The starting design was a 116-residue nanobody (VHH) set against a mostly helical patch of a putative 3-mercaptopyruvate sulfurtransferase from Actinomycetes. All structures and binding outcomes here came from computation rather than experiment.

Target sequence: MLDAAAAAEVARRGILLDARATERFEGRTEPIDAVAGHIPGARNAPLDEFTGADGRLLDKERLHAYFASKGVFDSAEVGAYCGSGITAARMALALRQIGVTPAVYVGSWSEWITDPDRPVATGAE

Starting nanobody: EVQLVESGGGQVETGGSLRLSCQASGSNLSRYVMAWFRQRPGKEREFVATISPDGGRTTYGSSVKGRFTISRDNAKSTVYLQMNSLKPEDTAVYYCYAFRGPLGSWGQGTQVTVSS

In silico complex, binder last:
Amino acid sequence: MLDAAAAAEVARRGILLDARATERFEGRTEPIDAVAGHIPGARNAPLDEFTGADGRLLDKERLHAYFASKGVFDSAEVGAYCGSGITAARMALALRQIGVTPAVYVGSWSEWITDPDRPVATGAE
Amino acid sequence: EVQLVESGGGQVETGGSLRLSCQASGSNLSRYVMAWFRQRPGKEREFVATISPDGGRTTYGSSVKGRFTISRDNAKSTVYLQMNSLKPEDTAVYYCYAFRGPLGSWGQGTQVTVSS
């Protein structure tokens, strides 16, 4: 498990994935938390991009291509977070299907924003 | 919906090179992540390489890294796989795959045979 400082390190040194909906990641809307945006350096990998319309994970081949496209195989250090930790568990299961065990920041966006000194990014990057 | 056709397969000696092409029709490739997969005899289909829509990010499977290079020419709606230092273990049907989010399309495949 990651705390906020460790999540920031994964974003800098490795690959940190944000499983939330793209509009929340980019800062266009935030229906749940007080602050819109994402952890600087994180990459968006929203749940609906690696699950089918029935809510089931994509097959192993498609998951592999998807997460490769997010840079997951470019680093030994992979982290995951979401809004409050629940969706990140689904991402961790998907990554395990392709041989990657991510470290999870369970506190996620909800915890990140509790400290106003923590930086916030918006937009696609 | 994008339709994909692979070409450039064939037979080559160990240590040789081949360049595969994957031509798209029906849509512009510029919005798609492109990938190559292969299926070796008696094995499941396995990941080979990806390239981002703008070409700026590439990723390779560990067995091909350093020997294979993926590239794209969006003006020609084509993606390439340059395969160097080929080994008998690279013998497979190679498939092109285009995706955007959970939606993706496969090509028909092209055979590569590397002889000893």

Numbering runs sequentially along each chain, following no antibody scheme. The nanobody's framework laid Phe37 against target Glu61 and Ala65, and Phe47 against target His64, Ala65 and Ala68, while its Arg45 formed a salt bridge with Glu61. Val33 in CDR1 met target Ser69, and Thr59 in CDR2 met target Ala68. From CDR3, Tyr97, Phe99 and Pro102 together covered target Glu49, Leu58, Arg62, Ala65 and Tyr66. This design was the first baseline, the best design so far, from which each mutant was made.

## Mutant 1: position 102

Against the baseline, proline 102 to leucine lost on predicted binding. Like proline, this CDR3 leucine rested on target Glu49 and Leu58, and its backbone added a hydrogen bond to target Arg62. Binder Glu44 also gained a salt bridge with target Lys60, and binder Trp106 reached target Glu61. These gains did not explain the loss.

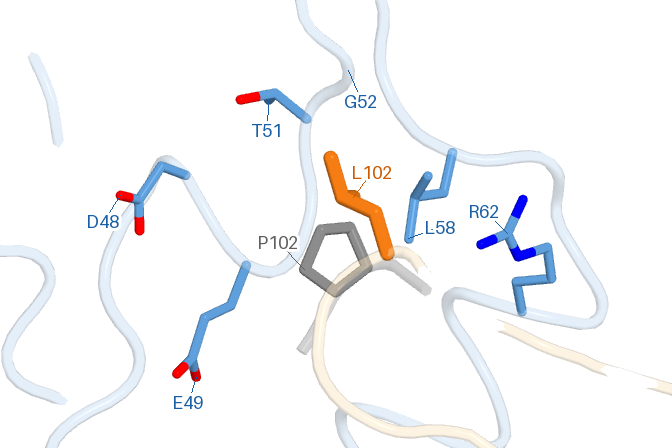
Proline 102 to leucine, with the old side chain gray, the new one orange, and target residues including Glu49, Leu58 and Arg62 blue. Dashes in these pictures mark polar contacts in a single prediction; only those that persist from model to model count as bonds in the text.

## Mutant 2: positions 33, 50, 57 and 59

Valine 33 to glutamine, threonine 50 to asparagine, arginine 57 to lysine and threonine 59 to methionine yielded a looser predicted binder. Gln33 still met target Ser69. In CDR2, Asn50 hydrogen-bonded to the backbone of target Ala65, and Lys57 no longer held a positive charge near target Arg43. Met59 touched target Phe73 but gave up threonine's packing and hydrogen bond at target Ala68, a possible cost that this combination could not isolate.

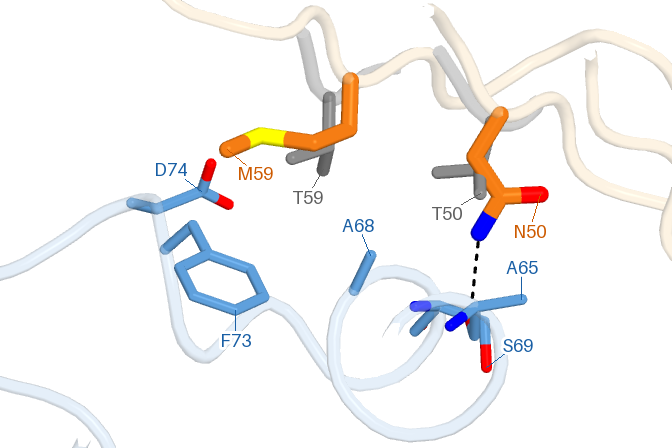
Threonine 59 to methionine and threonine 50 to asparagine, with target Ala65, Ala68 and Phe73.

## Mutant 3: position 97

Tyrosine 97 to arginine, in CDR3, was a computed setback. Tyrosine had lain against target Arg62 and Ala65. Arginine formed salt bridges with target Asp59 and Glu61, but left Ala65 and brought its charge beside the positive Arg62. Binder Phe37, Arg45 and Pro102 also lost packing, although CDR2 gained some. Repulsion and disturbed packing may have outweighed the new salt bridges.

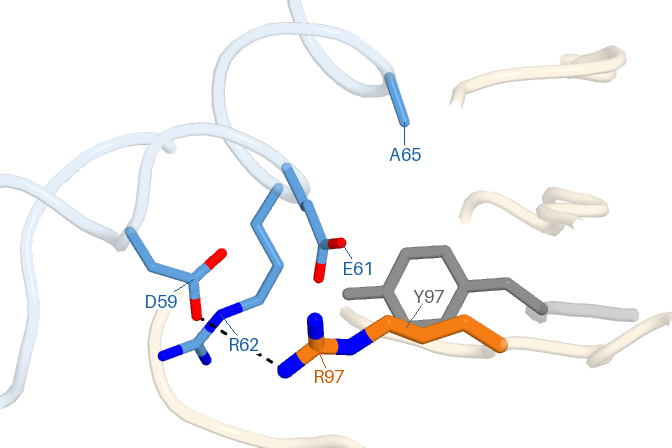
Tyrosine 97 to arginine, with target Asp59, Glu61, Arg62 and Ala65.

## Mutant 4: position 99

Phenylalanine 99 to aspartate was a large predicted regression from the baseline. The CDR3 ring had covered target Ala65 and Tyr66, and the mutant could not be placed reliably on the target. A short, charged side chain is costly to bury and probably suited this nonpolar patch poorly.

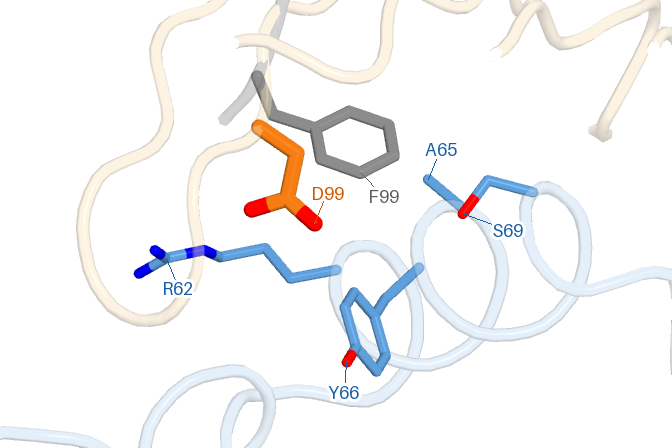
Phenylalanine 99 to aspartate, with target Arg62, Ala65, Tyr66 and Ser69.

## Mutant 5: position 50

Threonine 50 to tyrosine was modelled as strongly destabilizing for binding. This CDR2 threonine had only grazed target Ala65, Ala68 and Ser69, and no dependable complex emerged with tyrosine. Light contact need not mean spare room: the ring may have been too bulky for the gap beside the helix.

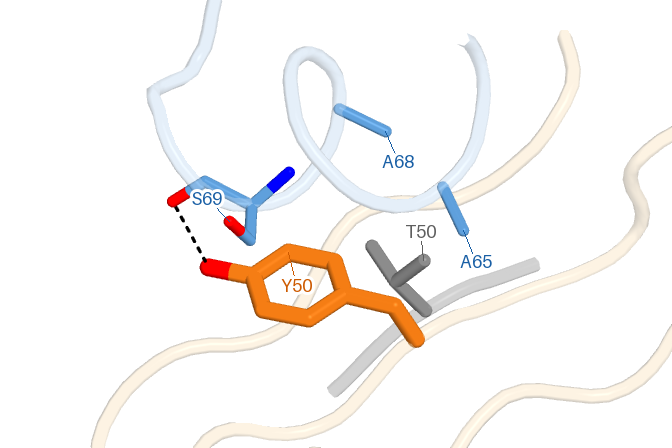
Threonine 50 to tyrosine, with target Ala65, Ala68 and Ser69.

## Mutant 6: positions 50, 57, 59 and 99

Threonine 50 to isoleucine, arginine 57 to lysine, threonine 59 to glycine and phenylalanine 99 to asparagine together lost heavily on predicted binding. The binding geometry became uncertain. Removing both the threonine at target Ala68 and the ring over target Ala65 and Tyr66 was a plausible cause, though no single substitution could be blamed.

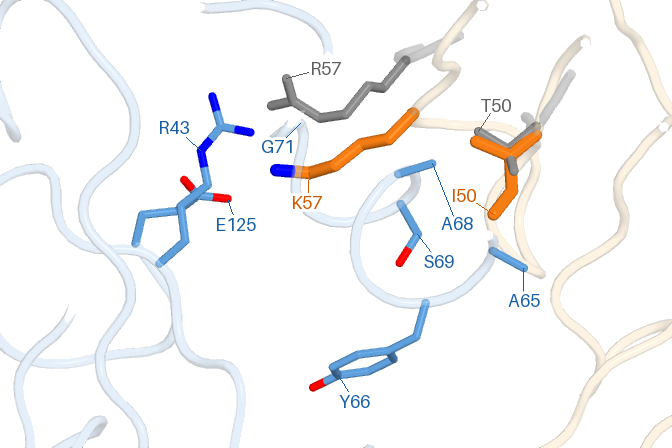
Threonine 50 to isoleucine and arginine 57 to lysine, with target Arg43, Ala65, Ala68 and Ser69.

## Mutant 7: positions 57, 99, 101 and 102

Arginine 57 to glutamate, phenylalanine 99 to tryptophan, glycine 101 to lysine and proline 102 to histidine yielded a far looser binder in the prediction. Glutamate could in principle complement target Arg43, but there was no trustworthy arrangement to inspect. The larger CDR3 side chains may have crowded the target surface around Glu49, Leu58 and Tyr66.

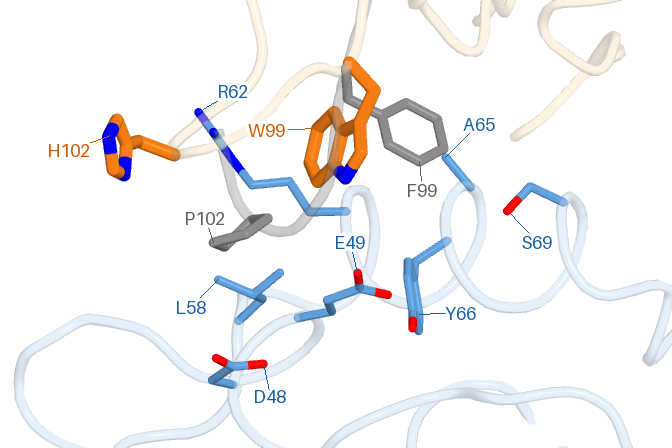
Phenylalanine 99 to tryptophan and proline 102 to histidine, overlaid on the baseline pose, with target Glu49, Leu58, Ala65 and Tyr66.

## Mutant 8: position 28

Asparagine 28 to serine was a computed improvement. Neither residue at this CDR1 position made lasting contact with the target, so the interface offered no explanation. The mutant replaced the starting design as the baseline.

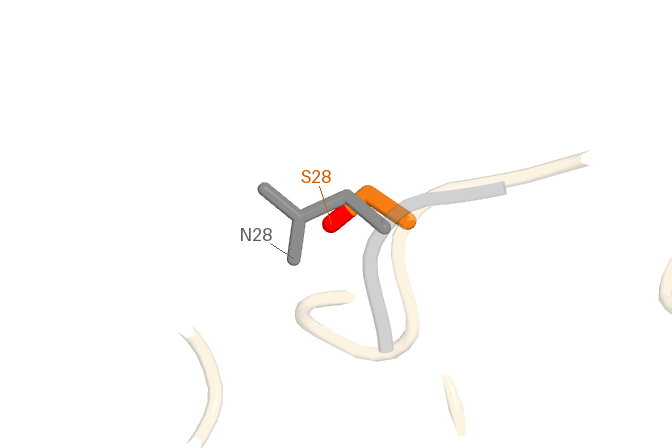
Asparagine 28 to serine, with no target residue near enough to be drawn.

## Mutant 9: positions 33, 97, 99 and 101

Valine 33 to threonine, tyrosine 97 to glutamate, phenylalanine 99 to asparagine and glycine 101 to tyrosine brought a large predicted regression. No convincing complex was found. In the baseline, Val33 and Gly101 only brushed the target, whereas the CDR3 rings covered its Arg62, Ala65 and Tyr66, making their removal the likelier, though unproven, cause.

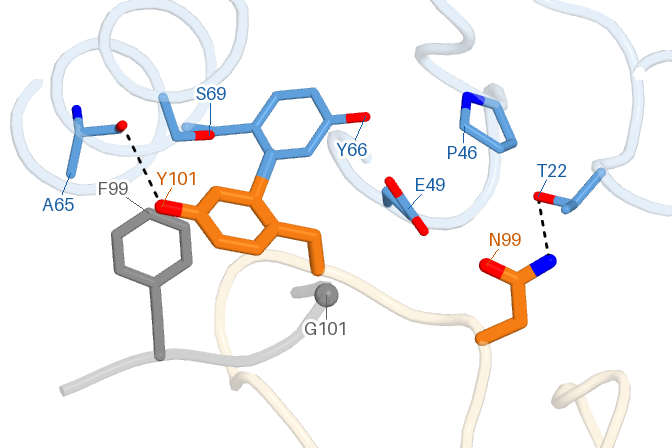
Glycine 101 to tyrosine and phenylalanine 99 to asparagine, with target Glu49, Ala65 and Tyr66.

## Mutant 10: position 99

Phenylalanine 99 to isoleucine strongly destabilized modelled binding. Isoleucine leaned on target Arg62 instead of Ala65 and Tyr66. Binder Pro102 gained a backbone hydrogen bond to Arg62 but left target Glu49, and binder Arg45 lost its packing against target Glu61. Hydrophobicity alone thus seemed insufficient, and the site apparently needed phenylalanine's flat shape and reach.

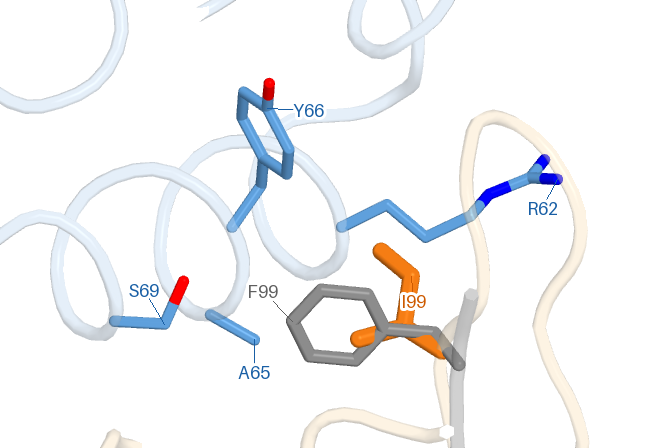
Phenylalanine 99 to isoleucine, with target Arg62, Ala65, Tyr66 and Ser69.

## Mutant 11: position 97

Against the baseline, tyrosine 97 to phenylalanine lost on expected binding. The ring stayed against target Arg62 but no longer reached target Ala65. Since only the hydroxyl was removed, that group probably helped fill the site or position the ring.

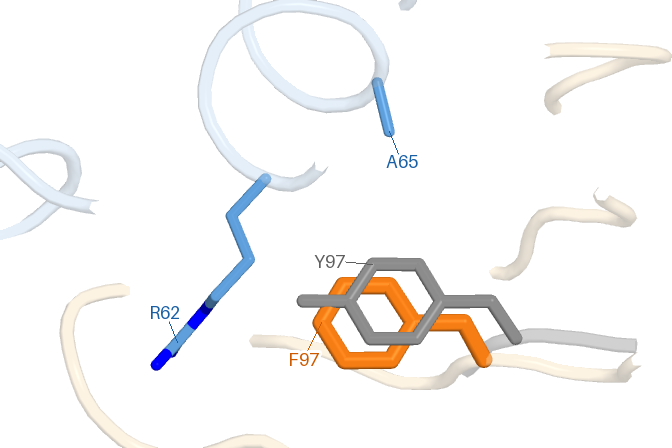
Tyrosine 97 to phenylalanine, with target Arg62 and Ala65.

## Mutant 12: position 33

Valine 33 to serine yielded a tighter predicted binder. Both CDR1 side chains only skimmed target Ser69, but with serine present, binder Thr50 and Phe99 settled against that residue. The smaller side chain may have let its neighbors approach the helix. Ser33 joined Ser28 in the baseline.

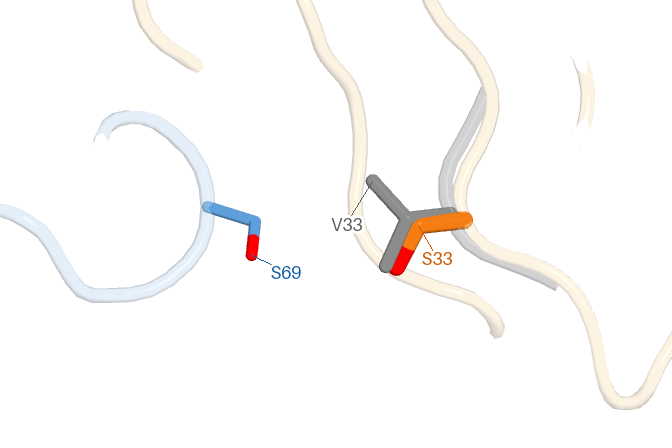
Valine 33 to serine, with target Ser69.

## Mutant 13: positions 57, 97, 99 and 104

Arginine 57 to lysine, tyrosine 97 to glycine, phenylalanine 99 to tyrosine and glycine 104 to proline amounted to a major computed setback. The nanobody had no well-defined placement. Gly97 lacked a side chain to cover target Arg62 and Ala65, and Pro104 may have constrained CDR3 near Arg62. With these alongside it, tyrosine at 99 could not be judged separately.

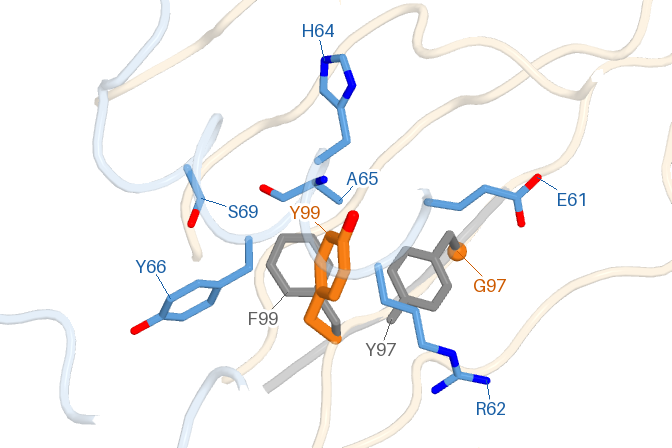
Phenylalanine 99 to tyrosine and tyrosine 97 to glycine, overlaid on the baseline pose, with target Arg62, Ala65 and Tyr66.

## Mutant 14: position 57

Arginine 57 to histidine left predicted binding essentially unchanged. It removed a positive CDR2 charge from beside target Arg43, touched target Ser69 and hydrogen-bonded to target Asp74. Binder Thr50, however, lost its contact with Ser69, perhaps offsetting those gains. The baseline kept arginine.

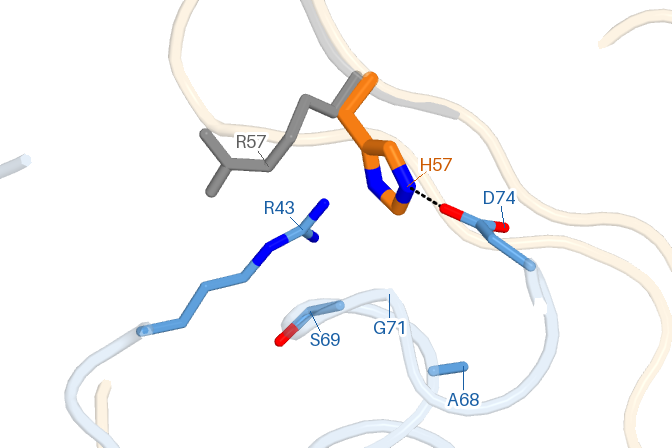
Arginine 57 to histidine, with target Arg43, Ser69 and Asp74.

## Mutant 15: positions 31, 34, 52 and 102

Arginine 31 to leucine, methionine 34 to alanine, serine 52 to isoleucine and proline 102 to alanine were together modelled as stabilizing for binding. CDR1 positions 31 and 34 had no persistent target contact before or after, while Ile52 in CDR2 newly reached target Ser69. Ala102 stayed against target Glu49 and Leu58 and added a backbone-to-backbone hydrogen bond with Glu49, plausibly because alanine has the amide hydrogen that proline lacks.

Binder Tyr97 and the backbone of binder Gly104 also gained hydrogen bonds to target Arg62. The credit could not be divided, and all four substitutions entered the baseline.

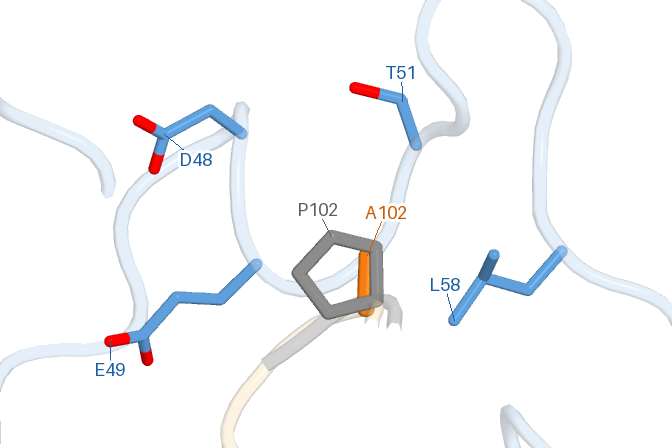
Proline 102 to alanine, with target Asp48, Glu49, Thr51 and Leu58.

## Mutant 16: position 59

Threonine 59 to tyrosine roughly tied with the baseline on predicted binding. The CDR2 ring spread over target Ala68, Ser69, Gly71 and Asp74, exchanging threonine's hydrogen bond to the Ala68 backbone for one to target Arg43. Meanwhile binder Ile52 left Ser69, and binder Arg57 and Tyr97 lost hydrogen bonds to the Ser69 backbone and target Arg62, respectively. Gains and losses apparently balanced, and threonine stayed.

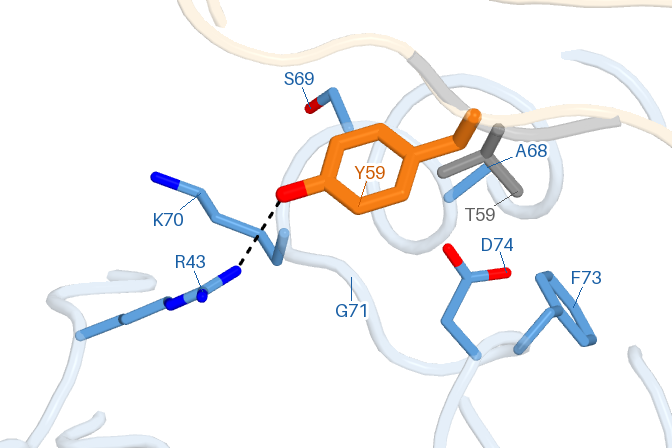
Threonine 59 to tyrosine, with target Arg43, Ala68, Ser69, Gly71 and Asp74.

## Mutant 17: positions 50, 57, 58 and 59

Threonine 50 to arginine, arginine 57 to serine, threonine 58 to tyrosine and threonine 59 to valine yielded a much looser predicted binder. No reliable pose emerged with this altered CDR2. Arg50 may have crowded the helix, as suspected for tyrosine there, and the side chains that had hydrogen-bonded to the backbone of target Ala68 and Ser69 were gone. These effects could not be separated.

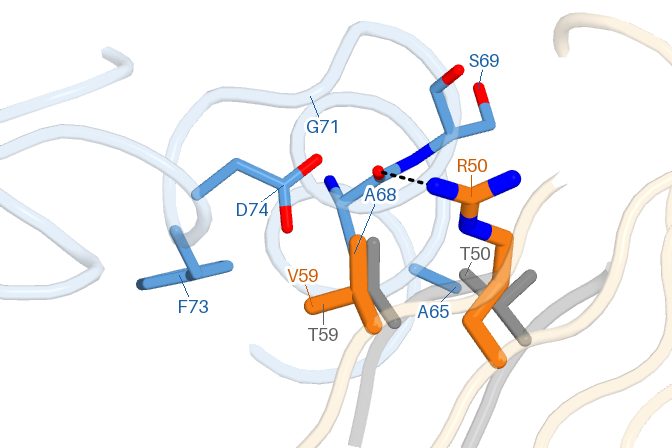
Threonine 50 to arginine and threonine 59 to valine, with target Ala65, Ala68, Ser69 and Phe73.

## Mutant 18: position 97

Tyrosine 97 to glutamate was a severe computed setback. Tyrosine had hydrogen-bonded to target Arg62 and rested on both it and Ala65, whereas the mutant could not be positioned with confidence. Glutamate might have paired with Arg62, but it lacked the ring and may have been repelled by target Glu61. As with arginine and phenylalanine, the result suggested a need for both ring and hydroxyl.

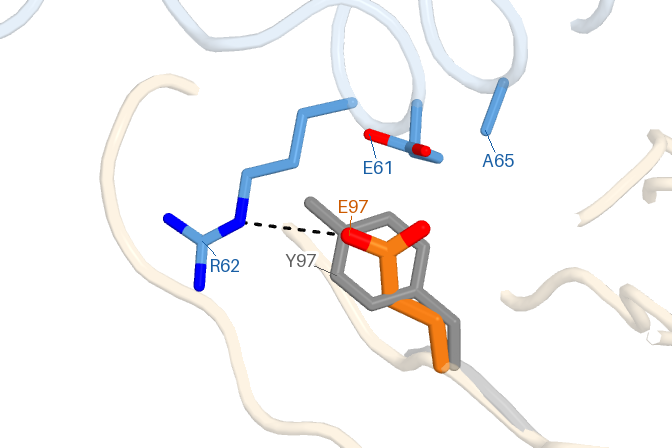
Tyrosine 97 to glutamate, with target Glu61, Arg62 and Ala65.

## The resulting design

The best design was mutant 15, whose predicted binding was far better than the start's and whose interface was modelled with confidence. It carried asparagine 28 to serine, arginine 31 to leucine, valine 33 to serine, methionine 34 to alanine, serine 52 to isoleucine and proline 102 to alanine.

Final nanobody: EVQLVESGGGQVETGGSLRLSCQASGSSLSLYSAAWFRQRPGKEREFVATIIPDGGRTTYGSSVKGRFTISRDNAKSTVYLQMNSLKPEDTAVYYCYAFRGALGSWGQGTQVTVSS

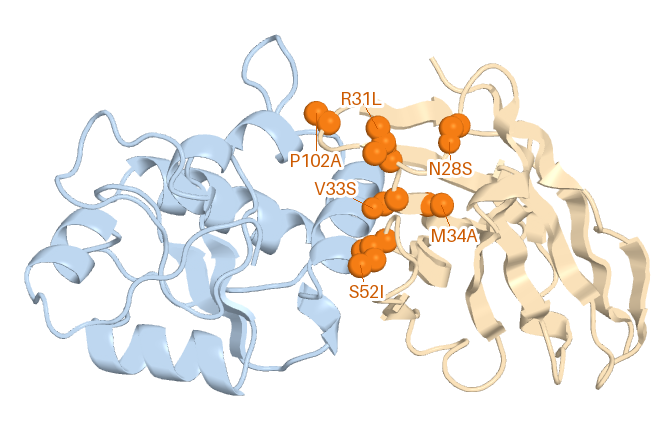
The whole final complex, with the target pale blue, the binder pale orange, and side chains that differ from the start as orange spheres.

The predictions favored a binder that covered the target helix from Glu61 to Ser69 with aromatic side chains: tyrosine at 97 against target Arg62 and Ala65, and phenylalanine at 99 against target Ala65, Tyr66 and Ser69. Framework Phe37, Phe47 and Trp106, with the salt bridge from binder Arg45 to target Glu61, completed this face, although none was varied.

Around that core, they favored small binder residues, serine at 33 and threonine at 50. Isoleucine at 52 against target Ser69 and alanine at 102, bonded to the backbone of target Glu49, were favored as part of a group, and serine at 28 helped for no visible reason. Binder positions 57 and 59 tolerated other side chains capable of hydrogen bonding, histidine and tyrosine respectively.

The predictions argued against a bulky residue at binder position 50, leucine at 102, and every tested replacement at 97 or 99, with acidic residues strongly disfavored at both. Added contacts alone were a poor guide, since even new salt bridges accompanied weaker predicted binding.